A tryptophan on a loop is the landmark of this site on a DUF2283 domain-containing protein from Rhodoferax sp. Nearby strands carry a mix of hydrophobic and charged side chains, and the binder is a helical miniprotein of 77 residues. All structures here are computed, and every verdict on binding is drawn from those models, not from measurement.

Target sequence: MNIAYDKATDSLYIHLGDCASVASDEVTDGVVLDFDASGTLVGLDVQQAGQRVDVNNLAVQSNYAEQDDILHLRMSDKPITREVSRDWNTHIGYAADGTIVEIVLLDAKRMHRSRMVSGSHHA

Starting binder: QRRRERKEAIIRRYFRELSGLPEYLQRVIFLLVIRLRESKDGDEEEYERAFEILDRILSNRYDEDFVIEFFEDVVEQ

Structure prediction before any mutation:
Amino acid sequence: MNIAYDKATDSLYIHLGDCASVASDEVTDGVVLDFDASGTLVGLDVQQAGQRVDVNNLAVQSNYAEQDDILHLRMSDKPITREVSRDWNTHIGYAADGTIVEIVLLDAKRMHRSRMVSGSHHA
Amino acid sequence: QRRRERKEAIIRRYFRELSGLPEYLQRVIFLLVIRLRESKDGDEEEYERAFEILDRILSNRYDEDFVIEFFEDVVEQ
């Protein structure tokens, strides 16, 4: 895991995997998850990161629960005080200060796996 | 009123049975339950996906009787 924070632009990128990104999902404003062809999380891009995550106390952990197809991404150790569901399959937990503590994606690989293989059935 | 209090007690009992799960998964289950109870009149595809996901989470960890009773007592109130 490599964390790159550019203070001048307030841009945060977290490298979580080595494979090339082929799909991206903006799970909430200014927060983009990057996935490889197999649907594995490879990167996290946060713009205006100082107001969205606790950049000074990042505690990034990523876990994929294969039996459930659930991606659990945690950003800090702060308590969650508010939760939001978005696009039915995305749950975001926030700290009292409004920073993101947790992102959970349901059907994570199913939603982000390449669909090019299925399209090959066209005559 | 009294029925509402009994329903809340039943729901609390089921969530105590879930207390051995990771906290994020307990939150996911809670939010899926709310989604399913609120979206019965909503998007049918979204309802079916949420149902399938919740069923999978529970079925991976609990026996069939528990899962059936959970849906009957907690989701389909």

Each candidate is made from, and compared with, the parent, meaning the best design so far. Mutations are always in the binder, whose second and third helices face the target.

What happens with isoleucine in place of Tyr24, arginine in place of Leu31 and phenylalanine in place of Glu52? Tyr24 rests against the target's His72 and Val104, Leu31 meets its His91, and Glu52 grazes its Arg110. The candidate is predicted to bind far more weakly, and no reliable pose emerges. Losing the aromatic ring or putting a charge beside His91 could be responsible.

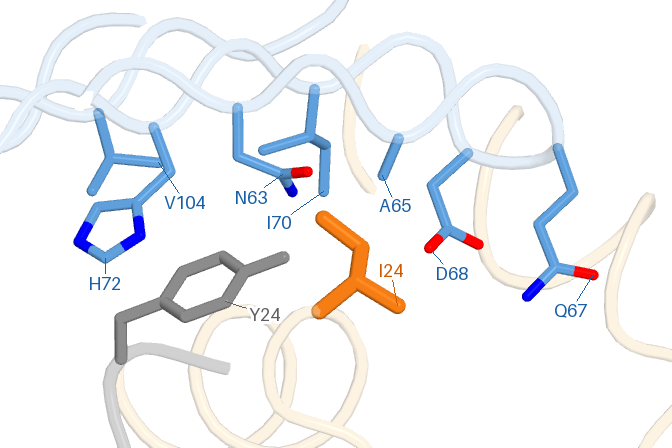
Isoleucine in place of Tyr24, overlaid on the parent's pose near the target's His72 and Val104, with the old side chain gray, the new one orange and target residues blue. The close-ups each come from a single predicted structure, whose polar contacts are dashed; the text follows the consensus of the predictions, so the two can differ.

How does the binder fare with alanine in place of Leu31, asparagine in place of Ile53 and serine in place of Glu69? Leu31 lies against the target's His91, Ile53 against its Trp88, Leu106 and Asp107, and Glu69 has no regular partner. These mutations are predicted to improve binding, and the candidate becomes the parent. Ala31 only brushes the target and Ser69 stays clear, while Asn53 keeps the Leu106 contact and hydrogen-bonds to Asp107. A polar amide plausibly suits that acidic neighbor, though its contribution is not isolated.

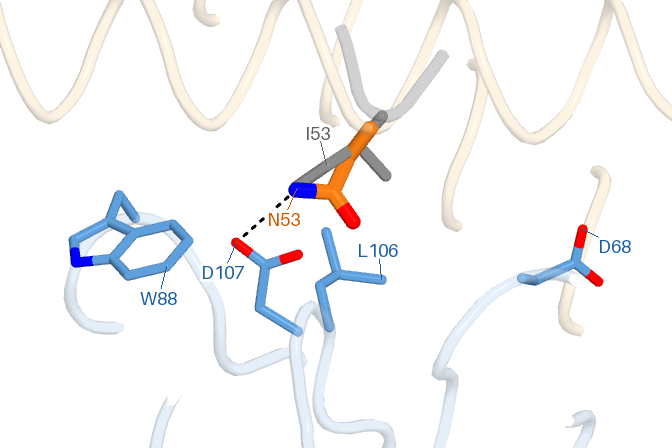
Asparagine in place of Ile53, with the target's Trp88, Leu106 and Asp107.

What about isoleucine in place of Asn53, with serine in place of Arg56? Asn53 bonds to the target's Asp107, while Arg56, also on the third helix, forms a salt bridge with Asp107 and a hydrogen bond to the backbone of Asp68. The predicted effect is strongly negative. Ile53 regains its original packing, but Ser56 makes no lasting contact, which probably leaves Asp107 short of polar partners.

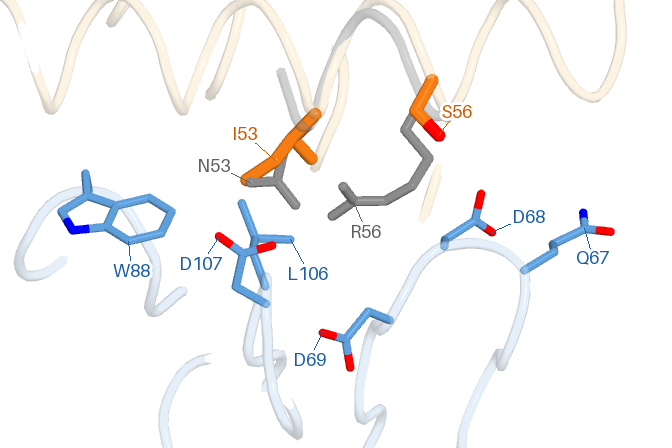
Isoleucine in place of Asn53 and serine in place of Arg56, with the target's Asp68, Leu106 and Asp107.

Next, what comes of leucine in place of Glu46 and serine in place of Asn60? Glu46 leans on the target's Trp88, and Asn60 hydrogen-bonds to its Asp68 and the backbone of Gln67. This is expected to be a weaker binder. Leu46 still meets Trp88, though the binder's Arg35 no longer does. Ser60 keeps the Asp68 bond but loses the one to Gln67, perhaps because it is shorter.

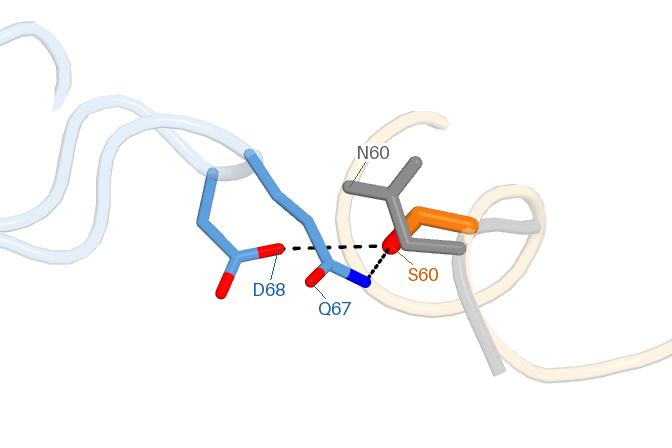
Serine in place of Asn60, with the target's Gln67 and Asp68.

What is the effect of phenylalanine in place of Val28 and serine in place of Arg61? Val28, on the second helix, nestles against the target's His91, Val104 and Leu106, and Arg61 forms a salt bridge with its Asp68. The pair is predicted to impair binding severely, leaving no trustworthy pose. A large ring may crowd the strands just as a charge pair is removed.

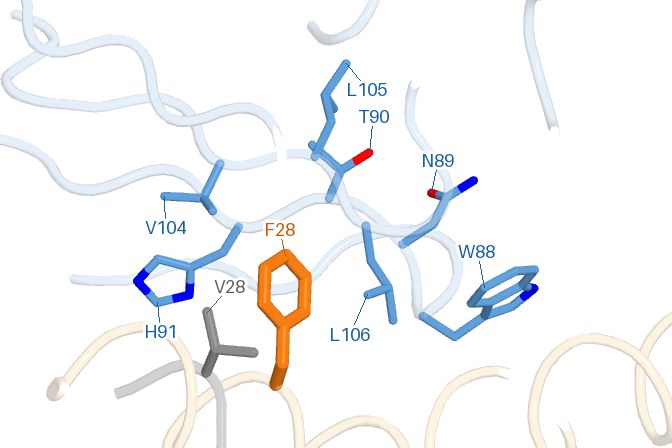
Phenylalanine in place of Val28, with the target's His91, Val104 and Leu106.

And alanine in place of Val28, valine in place of Leu32 and lysine in place of Asn60? Val28 and Leu32 both cover the target's Leu106, while Asn60 bonds to its Gln67 and Asp68. Binding is predicted to be much weaker, again without a dependable pose. Smaller side chains may leave the hydrophobic patch underfilled, although the lysine could also be at fault.

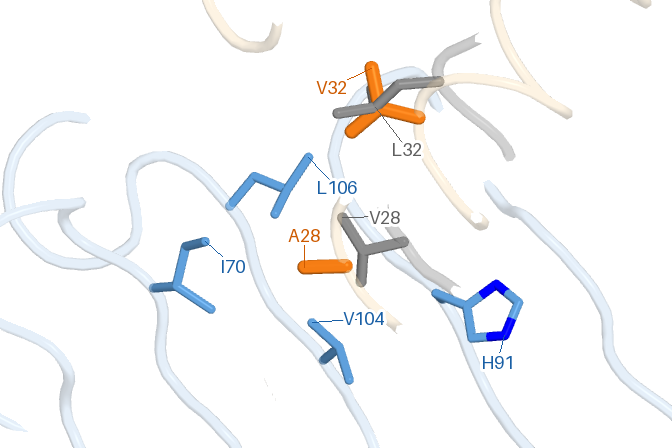
Alanine in place of Val28 and valine in place of Leu32, with the target's Val104 and Leu106.

What follows from histidine in place of Arg27 and tyrosine in place of Arg56? Arg27, on the second helix, pairs with the target's Glu83 and Glu102 despite lying near its Arg74, and Arg56 pairs with its Asp107. The change is expected to hurt badly. His27 hydrogen-bonds to Glu83 and Tyr56 to the Gln67 backbone, but the salt bridges vanish, as does the bond from the binder's Asn53 to Asp107. Neutral hydrogen bonds seem a poor substitute for charge here.

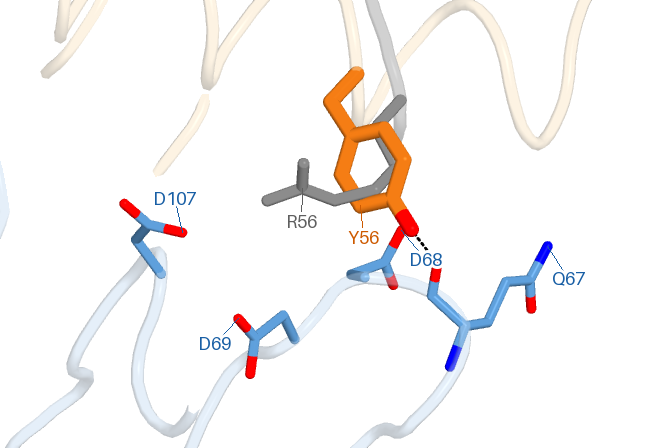
Tyrosine in place of Arg56, with the target's Gln67, Asp68 and Asp107.

How do glutamate in place of Ala31, aspartate in place of Glu46 and methionine in place of Arg49 perform? Ala31 skims the target's Ser85 and His91. Glu46 and Arg49 lie against its Trp88, with Arg49 close to the like-charged Arg110. The predicted effect is negative. Met49 stays on Trp88, but Asp46 scarcely reaches it. Glu31 hydrogen-bonds to Ser85 yet sits near the target's Glu83, where repulsion may outweigh that gain.

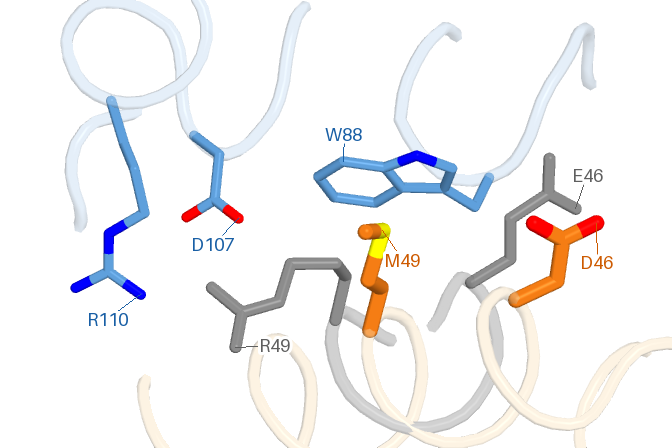
Methionine in place of Arg49 and aspartate in place of Glu46, with the target's Trp88 and Arg110.

What do glycine in place of Leu25 and tyrosine in place of Arg27 do? Leu25 just brushes the target's Ile70, while Arg27 bridges its Glu83 and Glu102. The candidate is expected to be a far weaker binder. Tyr27 touches both glutamates and hydrogen-bonds to Glu102, Gly25 loses contact, and the binder's Glu52 gains a salt bridge to Arg110. The missing charge at 27 is a likely cause, and glycine may also loosen the helix.

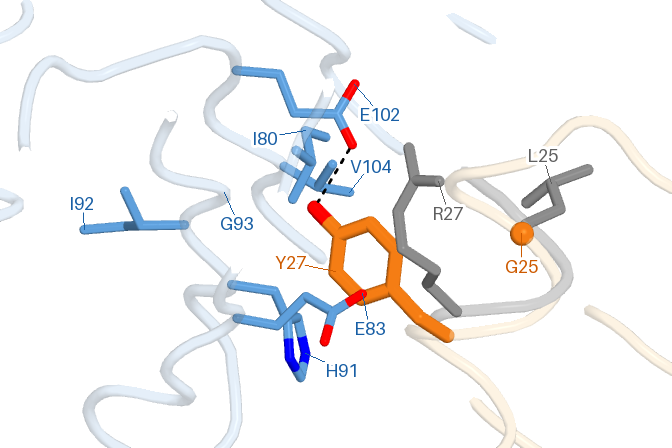
Tyrosine in place of Arg27 and glycine in place of Leu25, with the target's Glu83 and Glu102.

Where does aspartate in place of Glu46 lead when joined by alanine in place of Arg49? Both original residues flank the target's Trp88. Predicted binding is essentially unchanged, so the parent stays. Both replacements still touch Trp88, as the binder's Asn53 now does, and the like-charge pairing with Arg110 is gone. Position 49 apparently needs neither length nor charge.

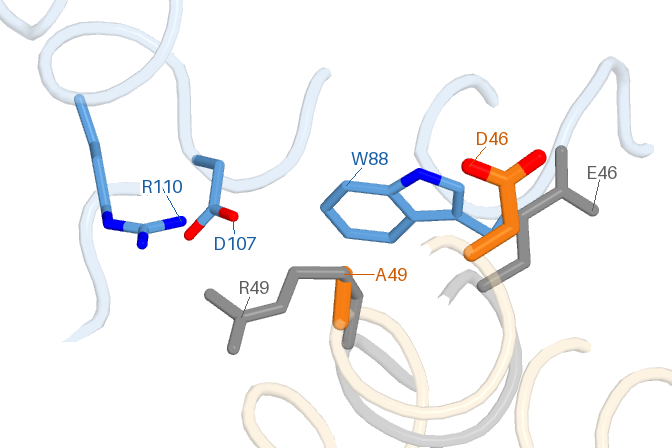
Alanine in place of Arg49 and aspartate in place of Glu46, with the target's Trp88 and Arg110.

What if aspartate in place of Glu46 comes with serine in place of Arg61? Glu46 contacts the target's Trp88, and Arg61 pairs with its Asp68. This combination is predicted to bind more weakly. Asp46 holds its contact, but Ser61 finds no steady partner. Since the previous candidate tolerates Asp46, the lost salt bridge is the likelier cause.

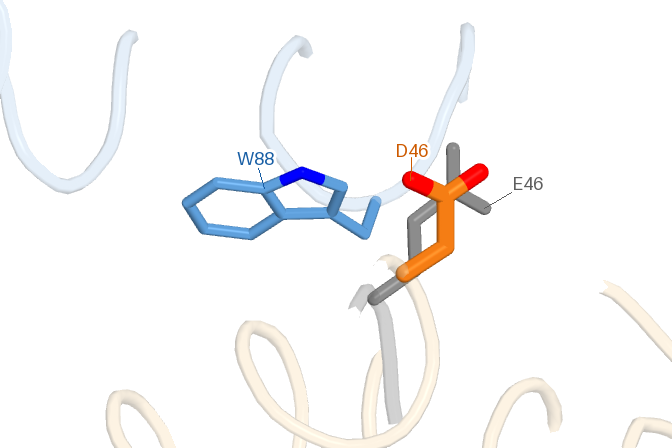
Aspartate in place of Glu46, with the target's Trp88.

How about phenylalanine in place of Leu32 and glutamine in place of Arg61? Leu32 sits on the target's Leu106, and Arg61 offsets the charge of its Asp68. The mutations are predicted to impair binding greatly. Phe32 remains on Leu106 and Gln61 hydrogen-bonds to Asp68, but the binder's Glu46 leaves Trp88 and its Asn53 loses the Asp107 bond. The bulkier ring may disturb its neighbors, compounding the loss of charge.

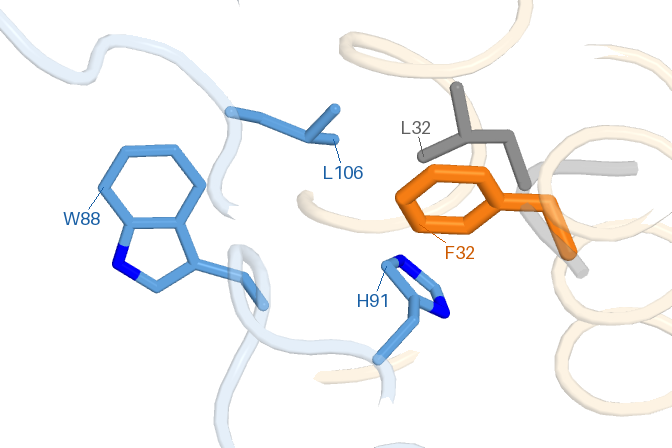
Phenylalanine in place of Leu32, with the target's Trp88, His91 and Leu106.

What results from arginine in place of Leu25, lysine in place of Arg35 and glutamine in place of Glu46? Leu25 grazes the target's Ile70, Arg35 bonds to its Asp87 backbone, and both Arg35 and Glu46 touch its Trp88. Together they are expected to hurt. Arg25 gains a salt bridge to Asp68, Lys35 bonds to the backbone of Asp87, Trp88 and Thr90, and Gln46 stays on Trp88. However, the binder shifts, taking its Tyr24 off Val104 and its Val28 off His91, which may cost more than the new bonds supply.

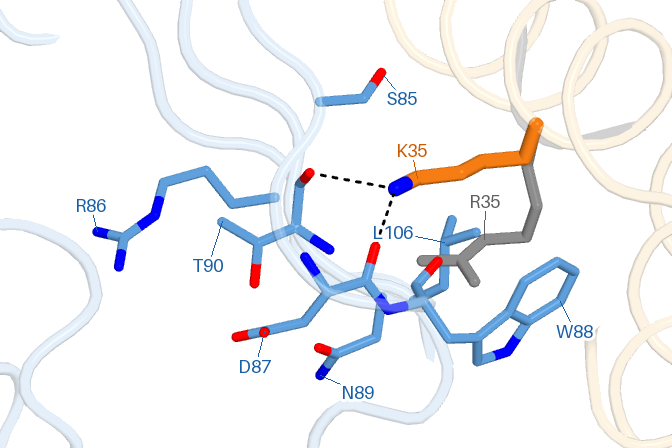
Lysine in place of Arg35, with the parent overlaid on the new pose beside the target's Asp87, Trp88 and Thr90.

What do tyrosine in place of Leu25 and methionine in place of Glu46 bring? Leu25 hardly reaches the target's Ile70, and Glu46 rests on its Trp88. The candidate is predicted to bind about as tightly as the parent and is not kept. Tyr25 lies against Ile70 and hydrogen-bonds to Asp68, and Met46 touches Asp87 and Trp88, while the binder's Arg35 slips off Trp88. Added contact evidently need not bring a predicted gain.

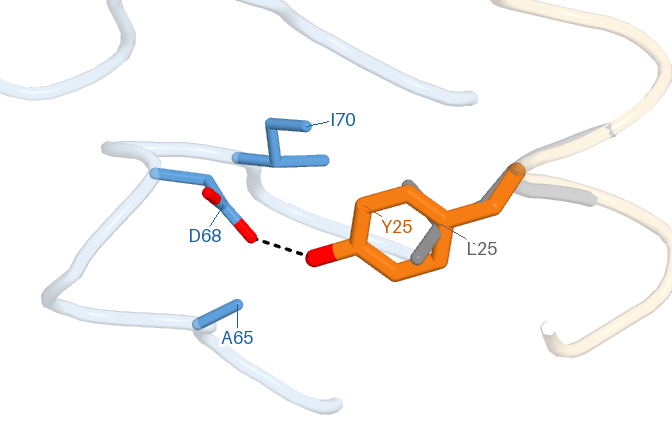
Tyrosine in place of Leu25, with the target's Asp68 and Ile70.

What happens with phenylalanine in place of Arg27 and tyrosine in place of Arg61? Arg27 pairs with the target's Glu83 and Glu102, and Arg61 with its Asp68. A much weaker binder is expected. Phe27 lies against Glu83 and His91, and Tyr61 hydrogen-bonds to Asp68. Neither ring carries a positive charge, which these acidic partners appear to need.

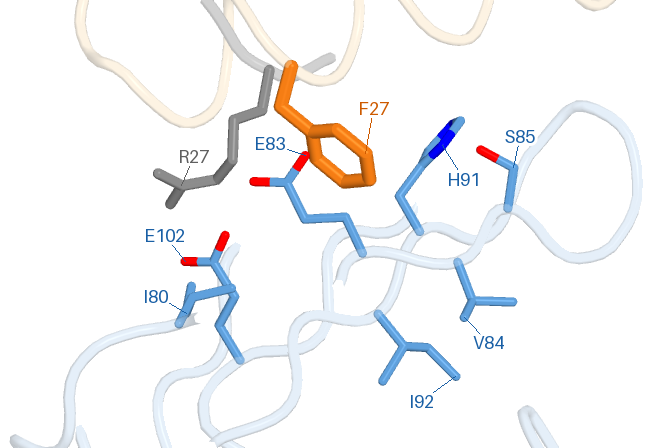
Phenylalanine in place of Arg27, with the target's Glu83, His91 and Glu102.

What of leucine in place of Arg35 and leucine in place of Arg56? Arg35 contacts the target's Trp88 and Asp87 backbone, while Arg56 links its Asp68 and Asp107. The predicted effect is sharply negative, and the model settles on no credible pose. Leucine cannot supply the polar bonds of Arg56, a likely reason, although position 35 may contribute.

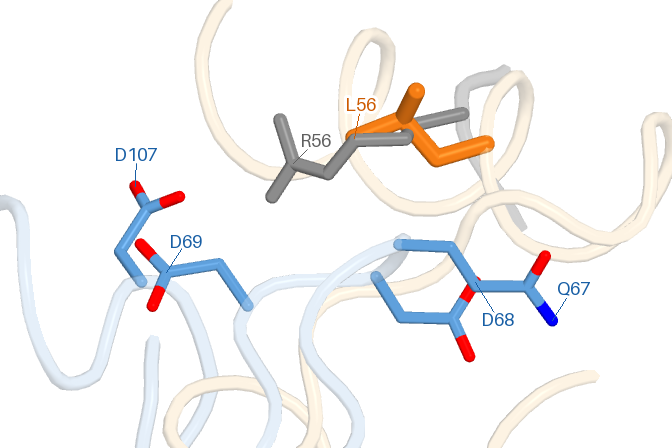
Leucine in place of Arg56, overlaid on the parent's pose near the target's Asp68 and Asp107.

How does the binder fare with isoleucine in place of Arg35 and glycine in place of Arg49? Both arginines lie against the target's Trp88, with Arg35 bonded to its Asp87 backbone and Arg49 near its Arg110. The candidate is predicted to bind more tightly and becomes the parent. Ile35 rests on Trp88, Gly49 barely meets it, and the binder's Glu46 gains a hydrogen bond to the Trp88 backbone. A compact hydrophobic side chain and extra room may let the helices settle around the tryptophan, though neither mutation is tested alone.

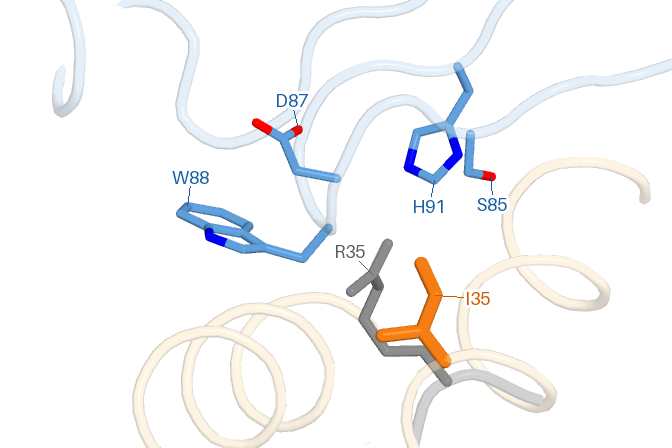
Isoleucine in place of Arg35, with the target's Asp87 and Trp88.

That candidate is the best overall, with a confidently modelled interface and far tighter predicted binding than the starting design. It carries forward Ala31, Ile35, Gly49, Asn53 and Ser69.

Final binder: QRRRERKEAIIRRYFRELSGLPEYLQRVIFALVIILRESKDGDEEEYEGAFENLDRILSNRYDEDFVISFFEDVVEQ

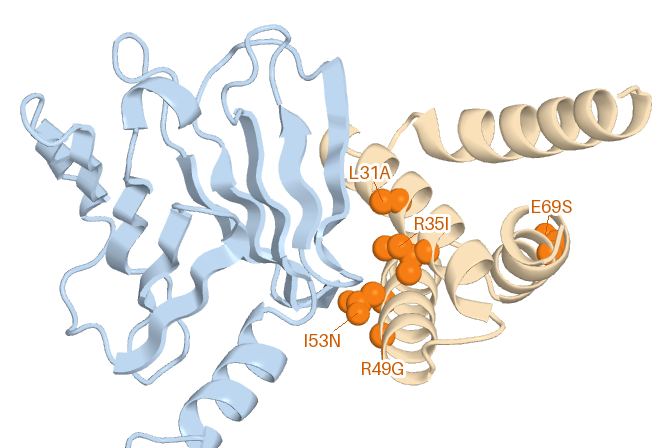
The final complex, with the target pale blue, the binder pale orange and side chains that differ from the start as orange spheres.

The predictions favor a binder with a fitted hydrophobic center and positive charges around it, though the mutations come in groups and single roles remain inferred. In the center, the binder's Tyr24, Val28, Leu32 and Ile57 cover the target's His72, Val104, Leu106 and Ile70. Around them, binder Arg27 serves the target's Glu83 and Glu102, Arg56 its Asp107, and Arg61 its Asp68. The binder's amides, Asn53 and Asn60, add hydrogen bonds to Asp107 and to Gln67 and Asp68, respectively. Beside the target's Trp88, the models favor isoleucine at 35 paired with glycine at 49, while position 46 accepts some variety. They argue against replacing the arginines at 27, 56 and 61 with neutral residues, resizing the side chains at 28 and 32, or putting a charge at 31.